Designing a nanobody against a winged helix-turn-helix protein

The surface this binder covers is a patch of helices, strands and connecting loops on a winged helix-turn-helix domain-containing protein from Zetaproteobacteria. The binder is a 120-residue nanobody, which meets the target mainly through its three variable loops, CDR1, CDR2 and CDR3. Every structure and outcome here comes from prediction, and none has been measured in the laboratory.

Target sequence, possibly one domain of the protein: MSASTSQQRNEIIRMIRSKGRMSTLDARNNGIMHPAMRVKELRNQGHKIVTNWINQTDHAGIGHRIAVYTIDGGSHA

Starting nanobody: QVKLQQSGGGLVQPGGSLRLSCAASESIYIDDGMGWYRQAPGNQRELVATIIRSGKTGYADSVKGRFTISRDNAKNTVYLQMNNLEPGDTAVYYCNLARETPDGGEIDYWGQGTQVTVSS

The two are predicted to dock like this:
């Protein structure tokens, strides 16, 4: 699993389009360690990525939130 | 805030093995990414192996089949078992923890670095 940042951005778009969304956990499961930075780059390139949040409870019962990324159906250049 | 303490590394002949360790000072979140990067002189730091708290792993193509990343959740520790080492594996190895911040950003914590040298 060796990928450039450009390849990682492409993989993020592919995951969102194929599955409807990608969480931070989904990204890290696919070797993308910095999904928030890749999403920032994608936004700068004109992609309409929306961040939502879901609550996650770990094995110890400690809750925290995880970002979930979707693509707004708006225009792309 | 999170401190990553590395151990292991050293000089080994081609074909040899080493095991690196990285202990985190705090508990690891389910979505935290941990891994190993390496940097040879004159090169960019490159991702070697990743692991998340659930145990799912990933590897760079250049190390698949030779390196194994693992974790001990009770000790907040991640290991890199490196087998069949080649001169091209020579680098400083860095442990990393990537954590999502509450505002939707990211922060990286880095270990101090461990030299691995493979030479005949």
């Amino acid at each position: 699993m060796s990928a450039s940042t450009s390849q990682q951005r492409n993989e993020i778009i592919r995951m969102i389009r194929s599955k409807g969304r990608m969480s931070t956990l989904d990204a890290r499961n696919n070797g993308i360690m910095h999904p928030a930075m890749r999403v920032k780059e994608l936004r700068n390139q004109g992609h309409k990525i929306v961040t939502n949040w879901i609550n996650q409870t770990d094995h110890a019962g400690i809750g925290h939130r995880i970002a979930v990324y979707t693509i707004d159906g708006g225009s792309h250049a | 805030q999170v401190k990553l303490q590395q151990s292991g590394g050293g000089l080994v002949q081609p074909g040899g093995s080493l095991r690196l360790s990285c202990a985190a000072s705090e508990s690891i979140y389910i979505d935290d990414g941990m891994g190993w990067y390496r940097q040879a002189p004159g090169n960019q730091r490159e991702l070697v192996a990743t692991i998340i708290r659930s145990g799912k792993t990933g590897y760079a193509d250049s190390v698949k089949g030779r390196f194994t990343i693992s974790r001990d959740n009770a000790k907040n520790t991640v290991y890199l078992q490196m087998n069949n080492l080649e001169p091209g594996d020579t680098a400083v190895y860095y442990c990393n923890l990537a954590r999502e911040t509450p505002d939707g950003g990211e922060i990286d914590y880095w270990g101090q670095g461990t030299q691995v040298t493979v030479s005949s």

Residues are numbered sequentially along each chain, without an antibody numbering scheme. All replacements are in the binder, and each design is built on and compared with the current lead, initially the starting nanobody.

Consider K56P, T101H and E106Q together. In CDR2, K56 rests against target N29. In CDR3, T101 grazes target W53, while E106 forms a salt bridge with target R28, lies along H34, P35 and A36, and hydrogen-bonds to the backbone of A36 and M37. Does this design raise, lower or preserve predicted binding? It lowers it sharply, leaving no reliable pose. Glutamine gives up a charge suited to arginine and proline constrains the backbone, but their effects cannot be separated.

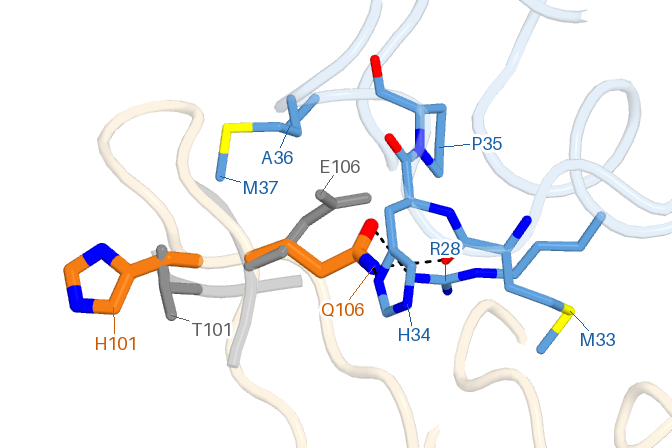
E106Q and T101H near target R28 and H34 to M37, with old side chains gray, new ones orange and target residues blue. The close-ups each come from a single predicted structure, whose polar contacts are dashed; the text goes by what most predictions agree on, which may be fewer bonds.

R53 in CDR2 forms a salt bridge with target D58. What does R53L do to predicted affinity? It lowers it, and the binder's placement becomes uncertain. Leucine cannot pair with aspartate, so the bridge may help hold the starting pose.

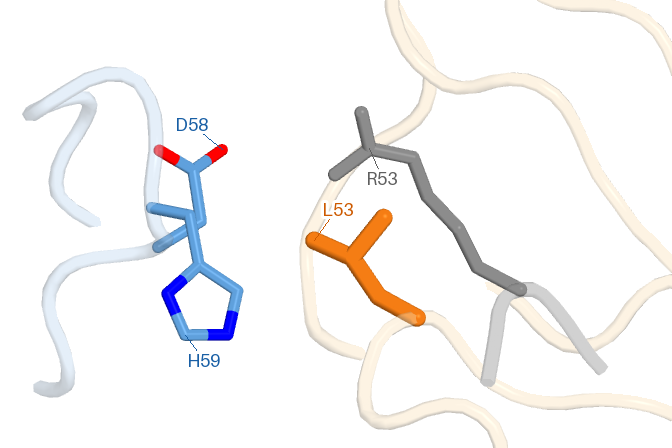
R53L beside target D58 and H59.

In CDR1, I30 leans on target Q56 and D58. D31 touches target L25 and I66, hydrogen-bonds to H64, and bonds through its backbone to R28. R99 in CDR3 only brushes target R28. A quick check on I30T, D31V and R99E: predicted gain, loss or wash? A large loss, with no dependable pose. Threonine offers less hydrophobic surface and valine has no hydrogen-bonding side chain, though the charge reversal at 99 could also be responsible.

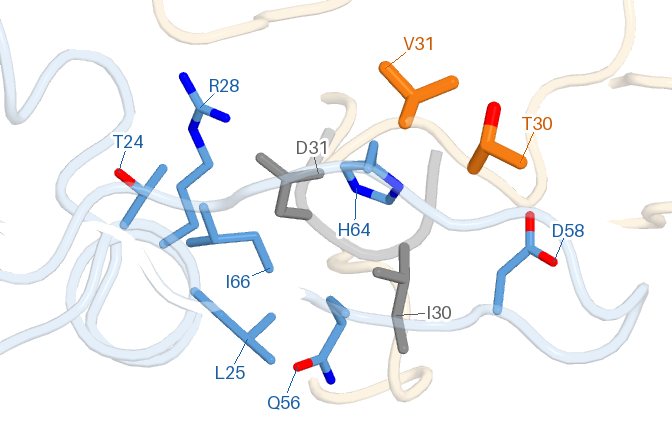
D31V and I30T, laid onto the earlier pose, near target L25, R28, Q56, D58, H64 and I66.

Besides I30's contacts with target Q56 and D58, G33 in CDR1 skims target R28 and M33, and A98 in CDR3 makes a backbone hydrogen bond to R28. If we swap in I30S, G33L and A98S, is the binder predicted to hold on any differently? Yes, far more weakly, and it finds no convincing position. Serine at 30 may sacrifice packing, or leucine may crowd the space that glycine leaves open.

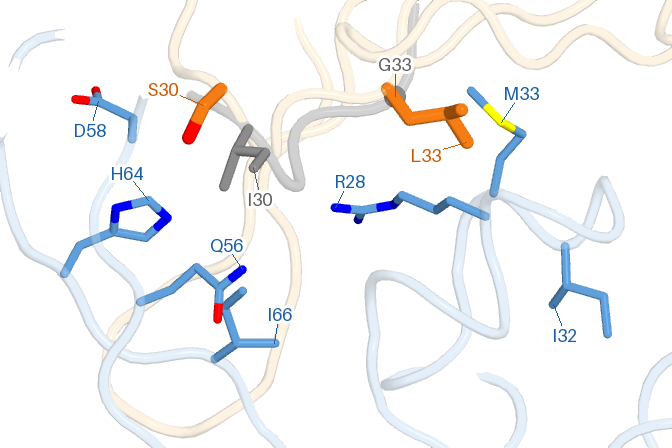
I30S and G33L, laid onto the earlier pose, near target R28, M33, Q56 and D58.

Consider D31E, at the CDR1 position that touches target L25, R28, H64 and I66. Does it raise, lower or preserve predicted binding? It raises it. Glutamate keeps aspartate's contacts and also lies against target H64, plausibly because it reaches one carbon farther. This design becomes the current lead.

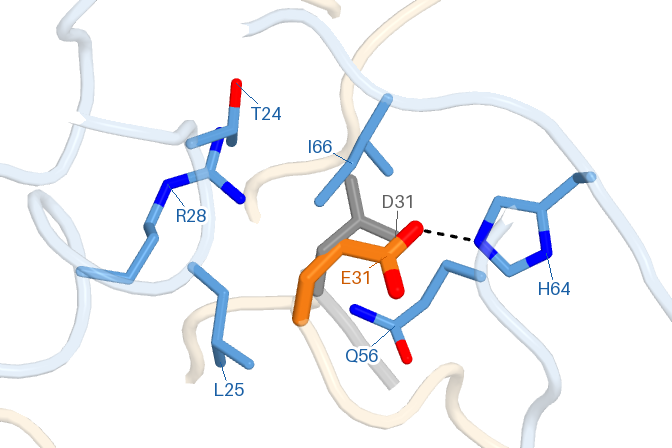
D31E among target L25, R28, H64 and I66.

In this lead, R53 has left target D58 and only grazes H59. G33 still skims target R28 and M33, and K56 rests on N29. What do G33A, R53I and K56R do to predicted affinity? They lower it greatly, and no trustworthy pose emerges. Position 33 may lack room for even a methyl group, but it has not been changed alone.

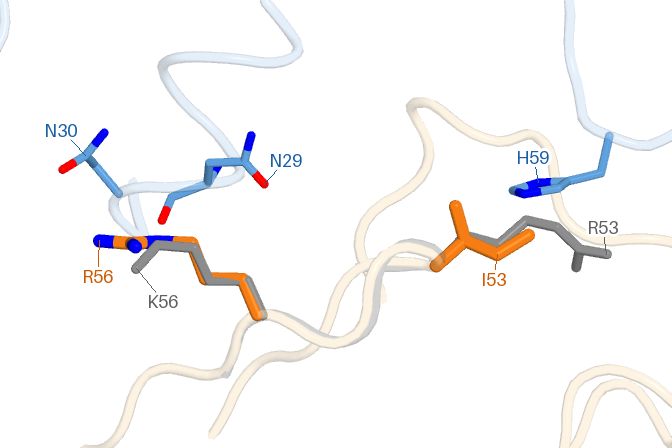
K56R and R53I, laid onto the earlier pose, near target N29, N30 and H59.

G104 in CDR3 makes only glancing contact with target A36, W53 and Y69. A quick check on G104W: predicted gain, loss or wash? A large loss, with the pose unresolved. The loop may need glycine's small size or its ability to adopt unusual backbone angles.

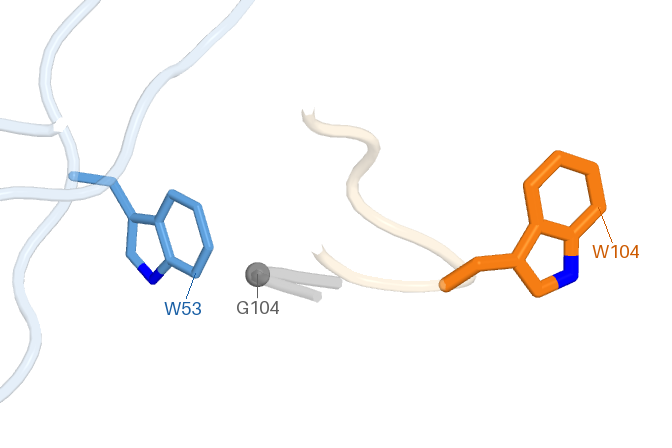
G104W, laid onto the earlier pose, beside target W53.

D32 in CDR1 brushes target R28. In CDR3, E100 nestles against target T24, I66 and A67, hydrogen-bonding to T24 and the A67 backbone, while P102's backbone bonds to target R65. If we swap in D32L, E100P and P102D, does the predicted hold change? Yes, it weakens drastically, and the binder cannot be placed reliably. Losing glutamate's hydrogen-bonding group and relocating a proline could each unsettle CDR3, and D32L may contribute.

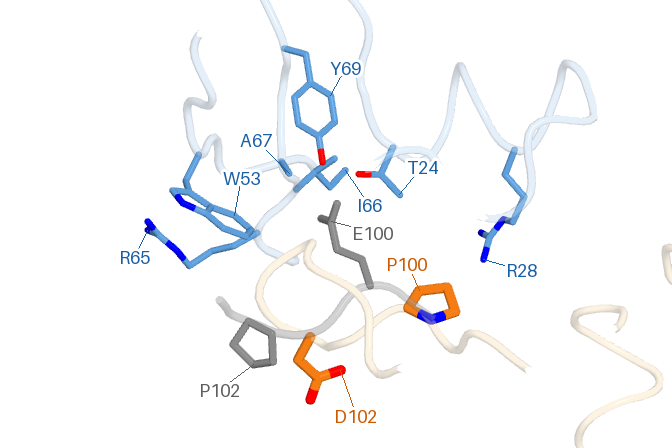
E100P and P102D near target T24, R65, I66 and A67.

Consider I52S, in CDR2, where isoleucine sits against target R28 and N29. Does it raise, lower or preserve predicted binding? It raises it. Serine stays against target N29 and hydrogen-bonds to it. Binder S54 also gains a bond to N29, and binder E31 now touches target T24. A small hydroxyl side chain seems to suit the asparagine's amide better than a hydrophobic one. The current lead now carries D31E and I52S.

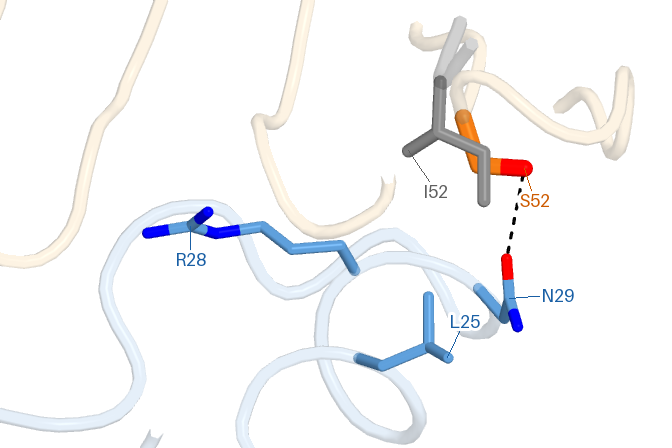
I52S beside target L25, R28 and N29.

In CDR3, R99 brushes target R28, and G104 skims A36, W53 and Y69. E106, now without its salt bridge, lies along target H34 to A36 and bonds to the A36 backbone. What do R99S, G104W and E106D do to predicted affinity? They lower it severely, leaving no credible pose. Tryptophan at 104 is already suspect, and aspartate may be too short to reach the target backbone.

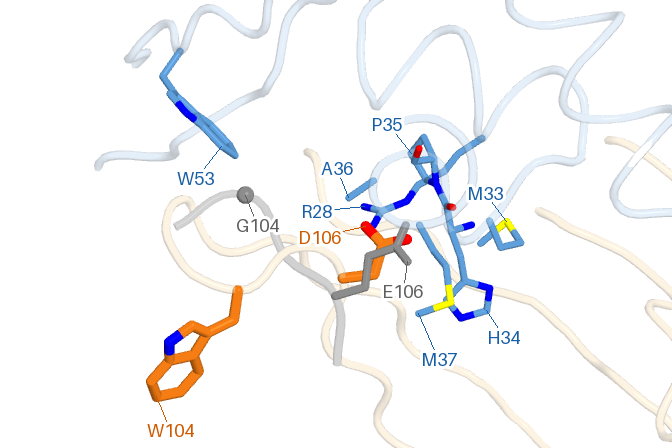
E106D and G104W near target H34 to M37 and W53.

Y29 in CDR1 rests on target H64, P102's backbone bonds to target R65, and G104 lightly touches target A36, W53 and Y69. A quick check on Y29P, P102I and G104A: predicted gain, loss or wash? A large loss, without a settled pose. All three alter backbone freedom, so distorted loops are a possible cause.

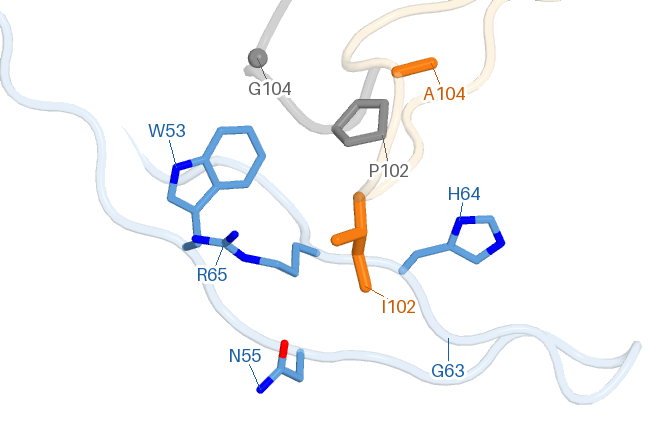
P102I and G104A near target W53, H64 and R65.

In CDR2, T50 contacts target M33 and R53 grazes H59. In CDR3, D108 lies against target H34 and hydrogen-bonds to it. If we swap in T50E, R53P and D108V, is the binder expected to hold on differently? Yes, much more weakly. E50 meets target M1, P53 meets L25, R28 and N29, and V108 finds no lasting partner. Binder E106 gains a salt bridge to target R28 and a bond to H34 but loses A36. Binder S54 adds a backbone bond to target N29 as K56 loses touch with it. The new contacts apparently fail to make up for those displaced.

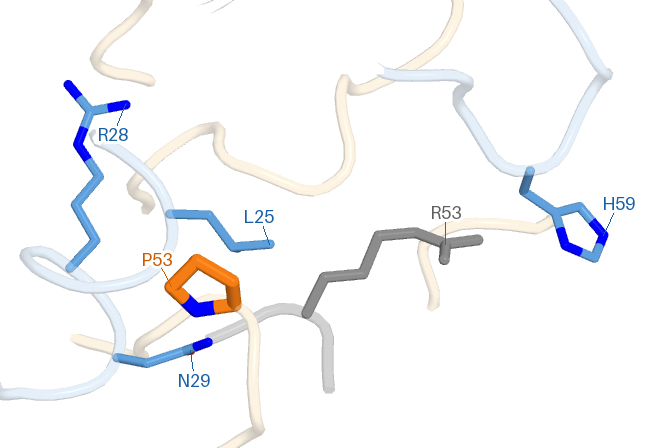
R53P near target L25, R28, N29 and H59.

Consider G104W alone again, now with S52 in the lead and the glycine still skimming target A36, W53 and Y69. Does it raise, lower or preserve predicted binding? It lowers it greatly. The tryptophan makes no consistent target contact. Binder E100 picks up target W53, but P102 loses its backbone bond to target R65, suggesting that the bulky ring reshapes the loop.

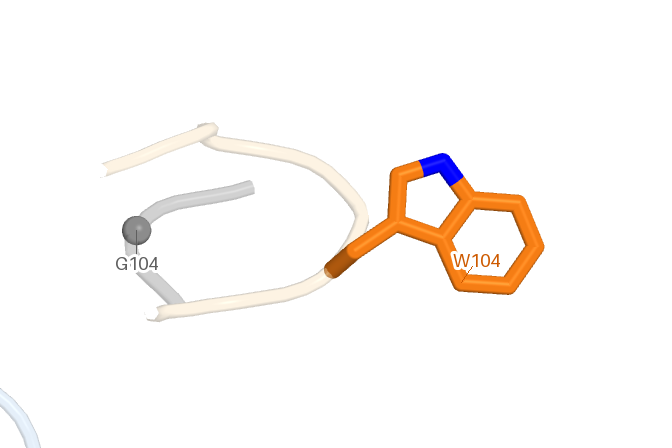
G104W, with the old binder laid onto the new pose.

R99 in CDR3 has just a faint contact with target R28. What does R99S alone do to predicted affinity? It lowers it sharply, and the pose becomes unreliable. The contacts do not explain this, although arginine might support the binder's own loop.

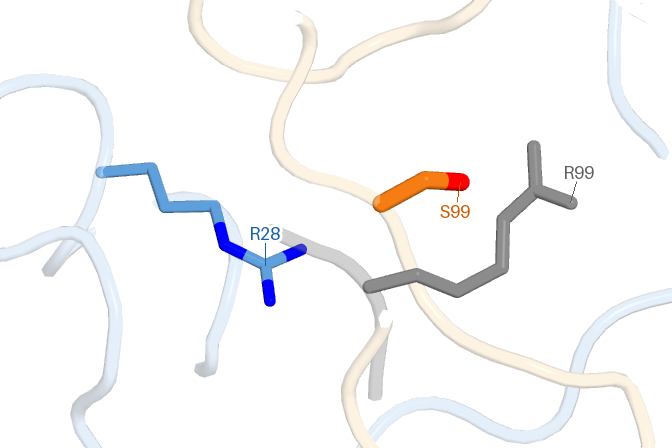
R99S beside target R28.

Back in CDR1, Y29 leans on target H64. A quick check on Y29R: predicted gain, loss or wash? A wash. Arginine also lies against H64, and binder S27 gains a hydrogen bond to target H59. This contact seems not to require an aromatic ring. The current lead keeps its tyrosine.

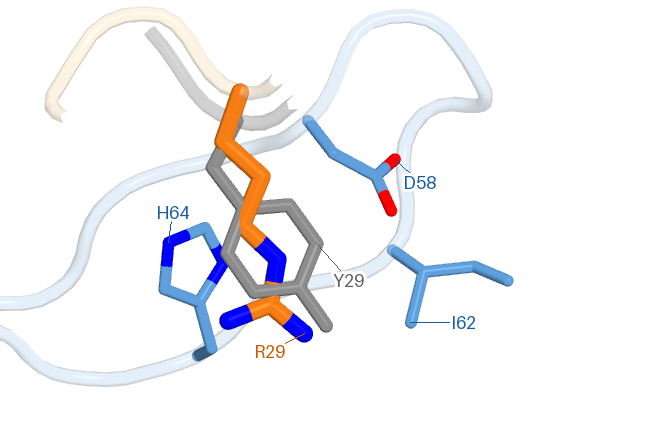
Y29R near target D58, I62 and H64.

Y29 rests on target H64, and R53 grazes H59. E31 touches target T24, L25, H64 and I66, with a hydrogen bond to H64 and a backbone bond to R28. If we swap in Y29I, E31K and R53F, does the predicted hold change? Yes, it strengthens. I29 stays on target H64, K31 keeps only I66 and the backbone bond to R28, and F53 brushes L25. Binder I30 gains contact with target H64, and binder S52 with R28. Packing by these neighbours may outweigh the lost contacts, but no single replacement can take the credit. All three join the current lead.

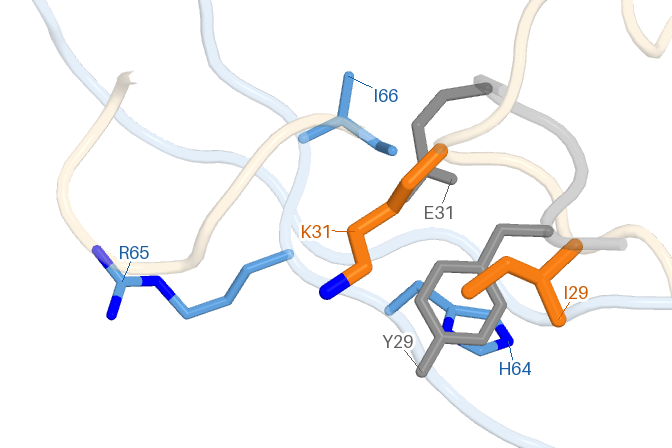
E31K and Y29I near target H64, R65 and I66, with the old binder laid onto the new pose.

Consider S52I, G104W and E106D. S52 touches target R28 and hydrogen-bonds to N29, G104 skims target A36, W53 and Y69, and E106 lies along target H34 to A36, bonding to the backbone of A36 and M37. Does this design raise, lower or preserve predicted binding? It lowers it greatly, with no reliable placement. That fits the earlier results for isoleucine at 52 and tryptophan at 104, while aspartate's share remains unknown.

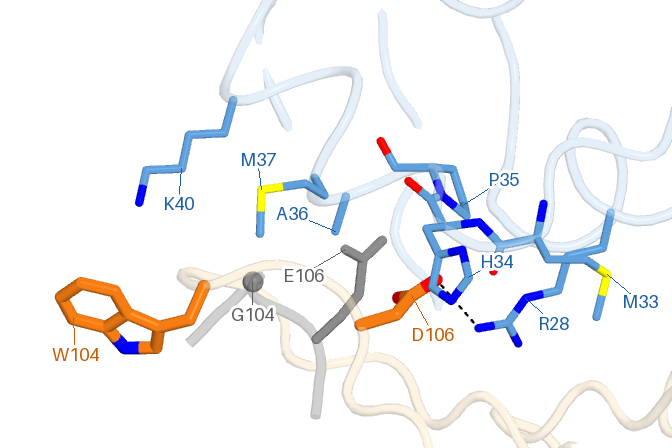
E106D and G104W near target R28, H34 to M37 and K40.

M34 in CDR1 brushes target M33, and G105 in CDR3 brushes target A36. E100 lies against target T24 and A67, hydrogen-bonding to T24 and the A67 backbone. What do M34Q, E100R and G105M do to predicted affinity? They lower it steeply, and the pose is left in doubt. Arginine cannot accept hydrogen bonds as glutamate does, though the other replacements could also disturb the binder's shape.

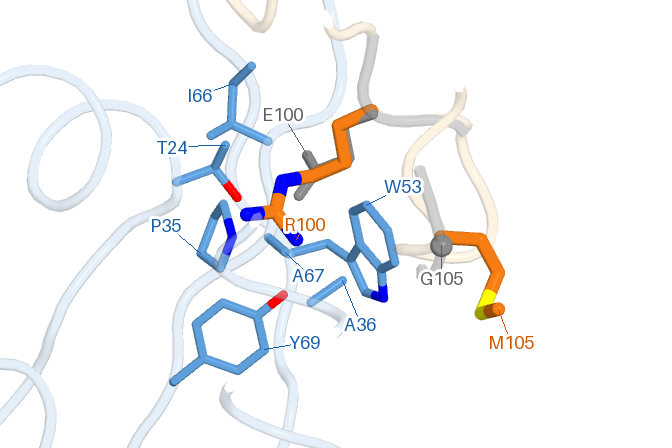
E100R and G105M, laid onto the earlier pose, near target T24, A36 and A67.

The best design overall carries Y29I, D31K, I52S and R53F relative to the start. Its predicted binding is far better than the starting nanobody's, and its interface is modelled with confidence.

Final nanobody: QVKLQQSGGGLVQPGGSLRLSCAASESIIIKDGMGWYRQAPGNQRELVATISFSGKTGYADSVKGRFTISRDNAKNTVYLQMNNLEPGDTAVYYCNLARETPDGGEIDYWGQGTQVTVSS

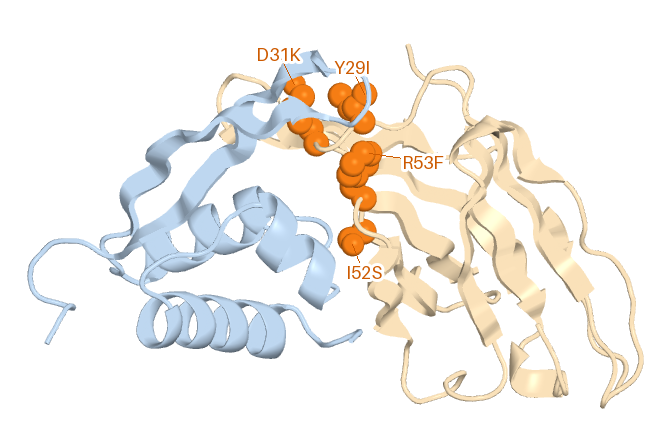
The whole final complex, with the target pale blue, the binder pale orange and side chains that differ from the start as orange spheres.

What does this target want from a binder? The predictions favor a small polar side chain at binder position 52, where serine joins S54 in hydrogen-bonding to target N29, with K56 alongside. In CDR1 they favor I30 against target L25, Q56, H64 and I66, and a long side chain at 31, where designs with glutamate and with lysine both do well. Tyrosine, arginine and isoleucine at 29 all reach target H64. The backbones of binder residues 31 and 98 bond to target R28, while framework residue L47 and CDR2's T50 cover target M33.

In CDR3, the predictions favor keeping the acidic side chains: E100 for target T24 and A67, E106 for the backbone of A36 and M37, and D108 for H34, although each was replaced only in combination. They disfavor tryptophan at 104 and serine at 99, even though the original residues hardly touch the target. Position 53 may depend on context, since leucine weakens predicted binding in the starting design while phenylalanine belongs to the best one. Designs that add or remove loop prolines, or replace loop glycines, all fare poorly in these predictions, so such changes call for caution.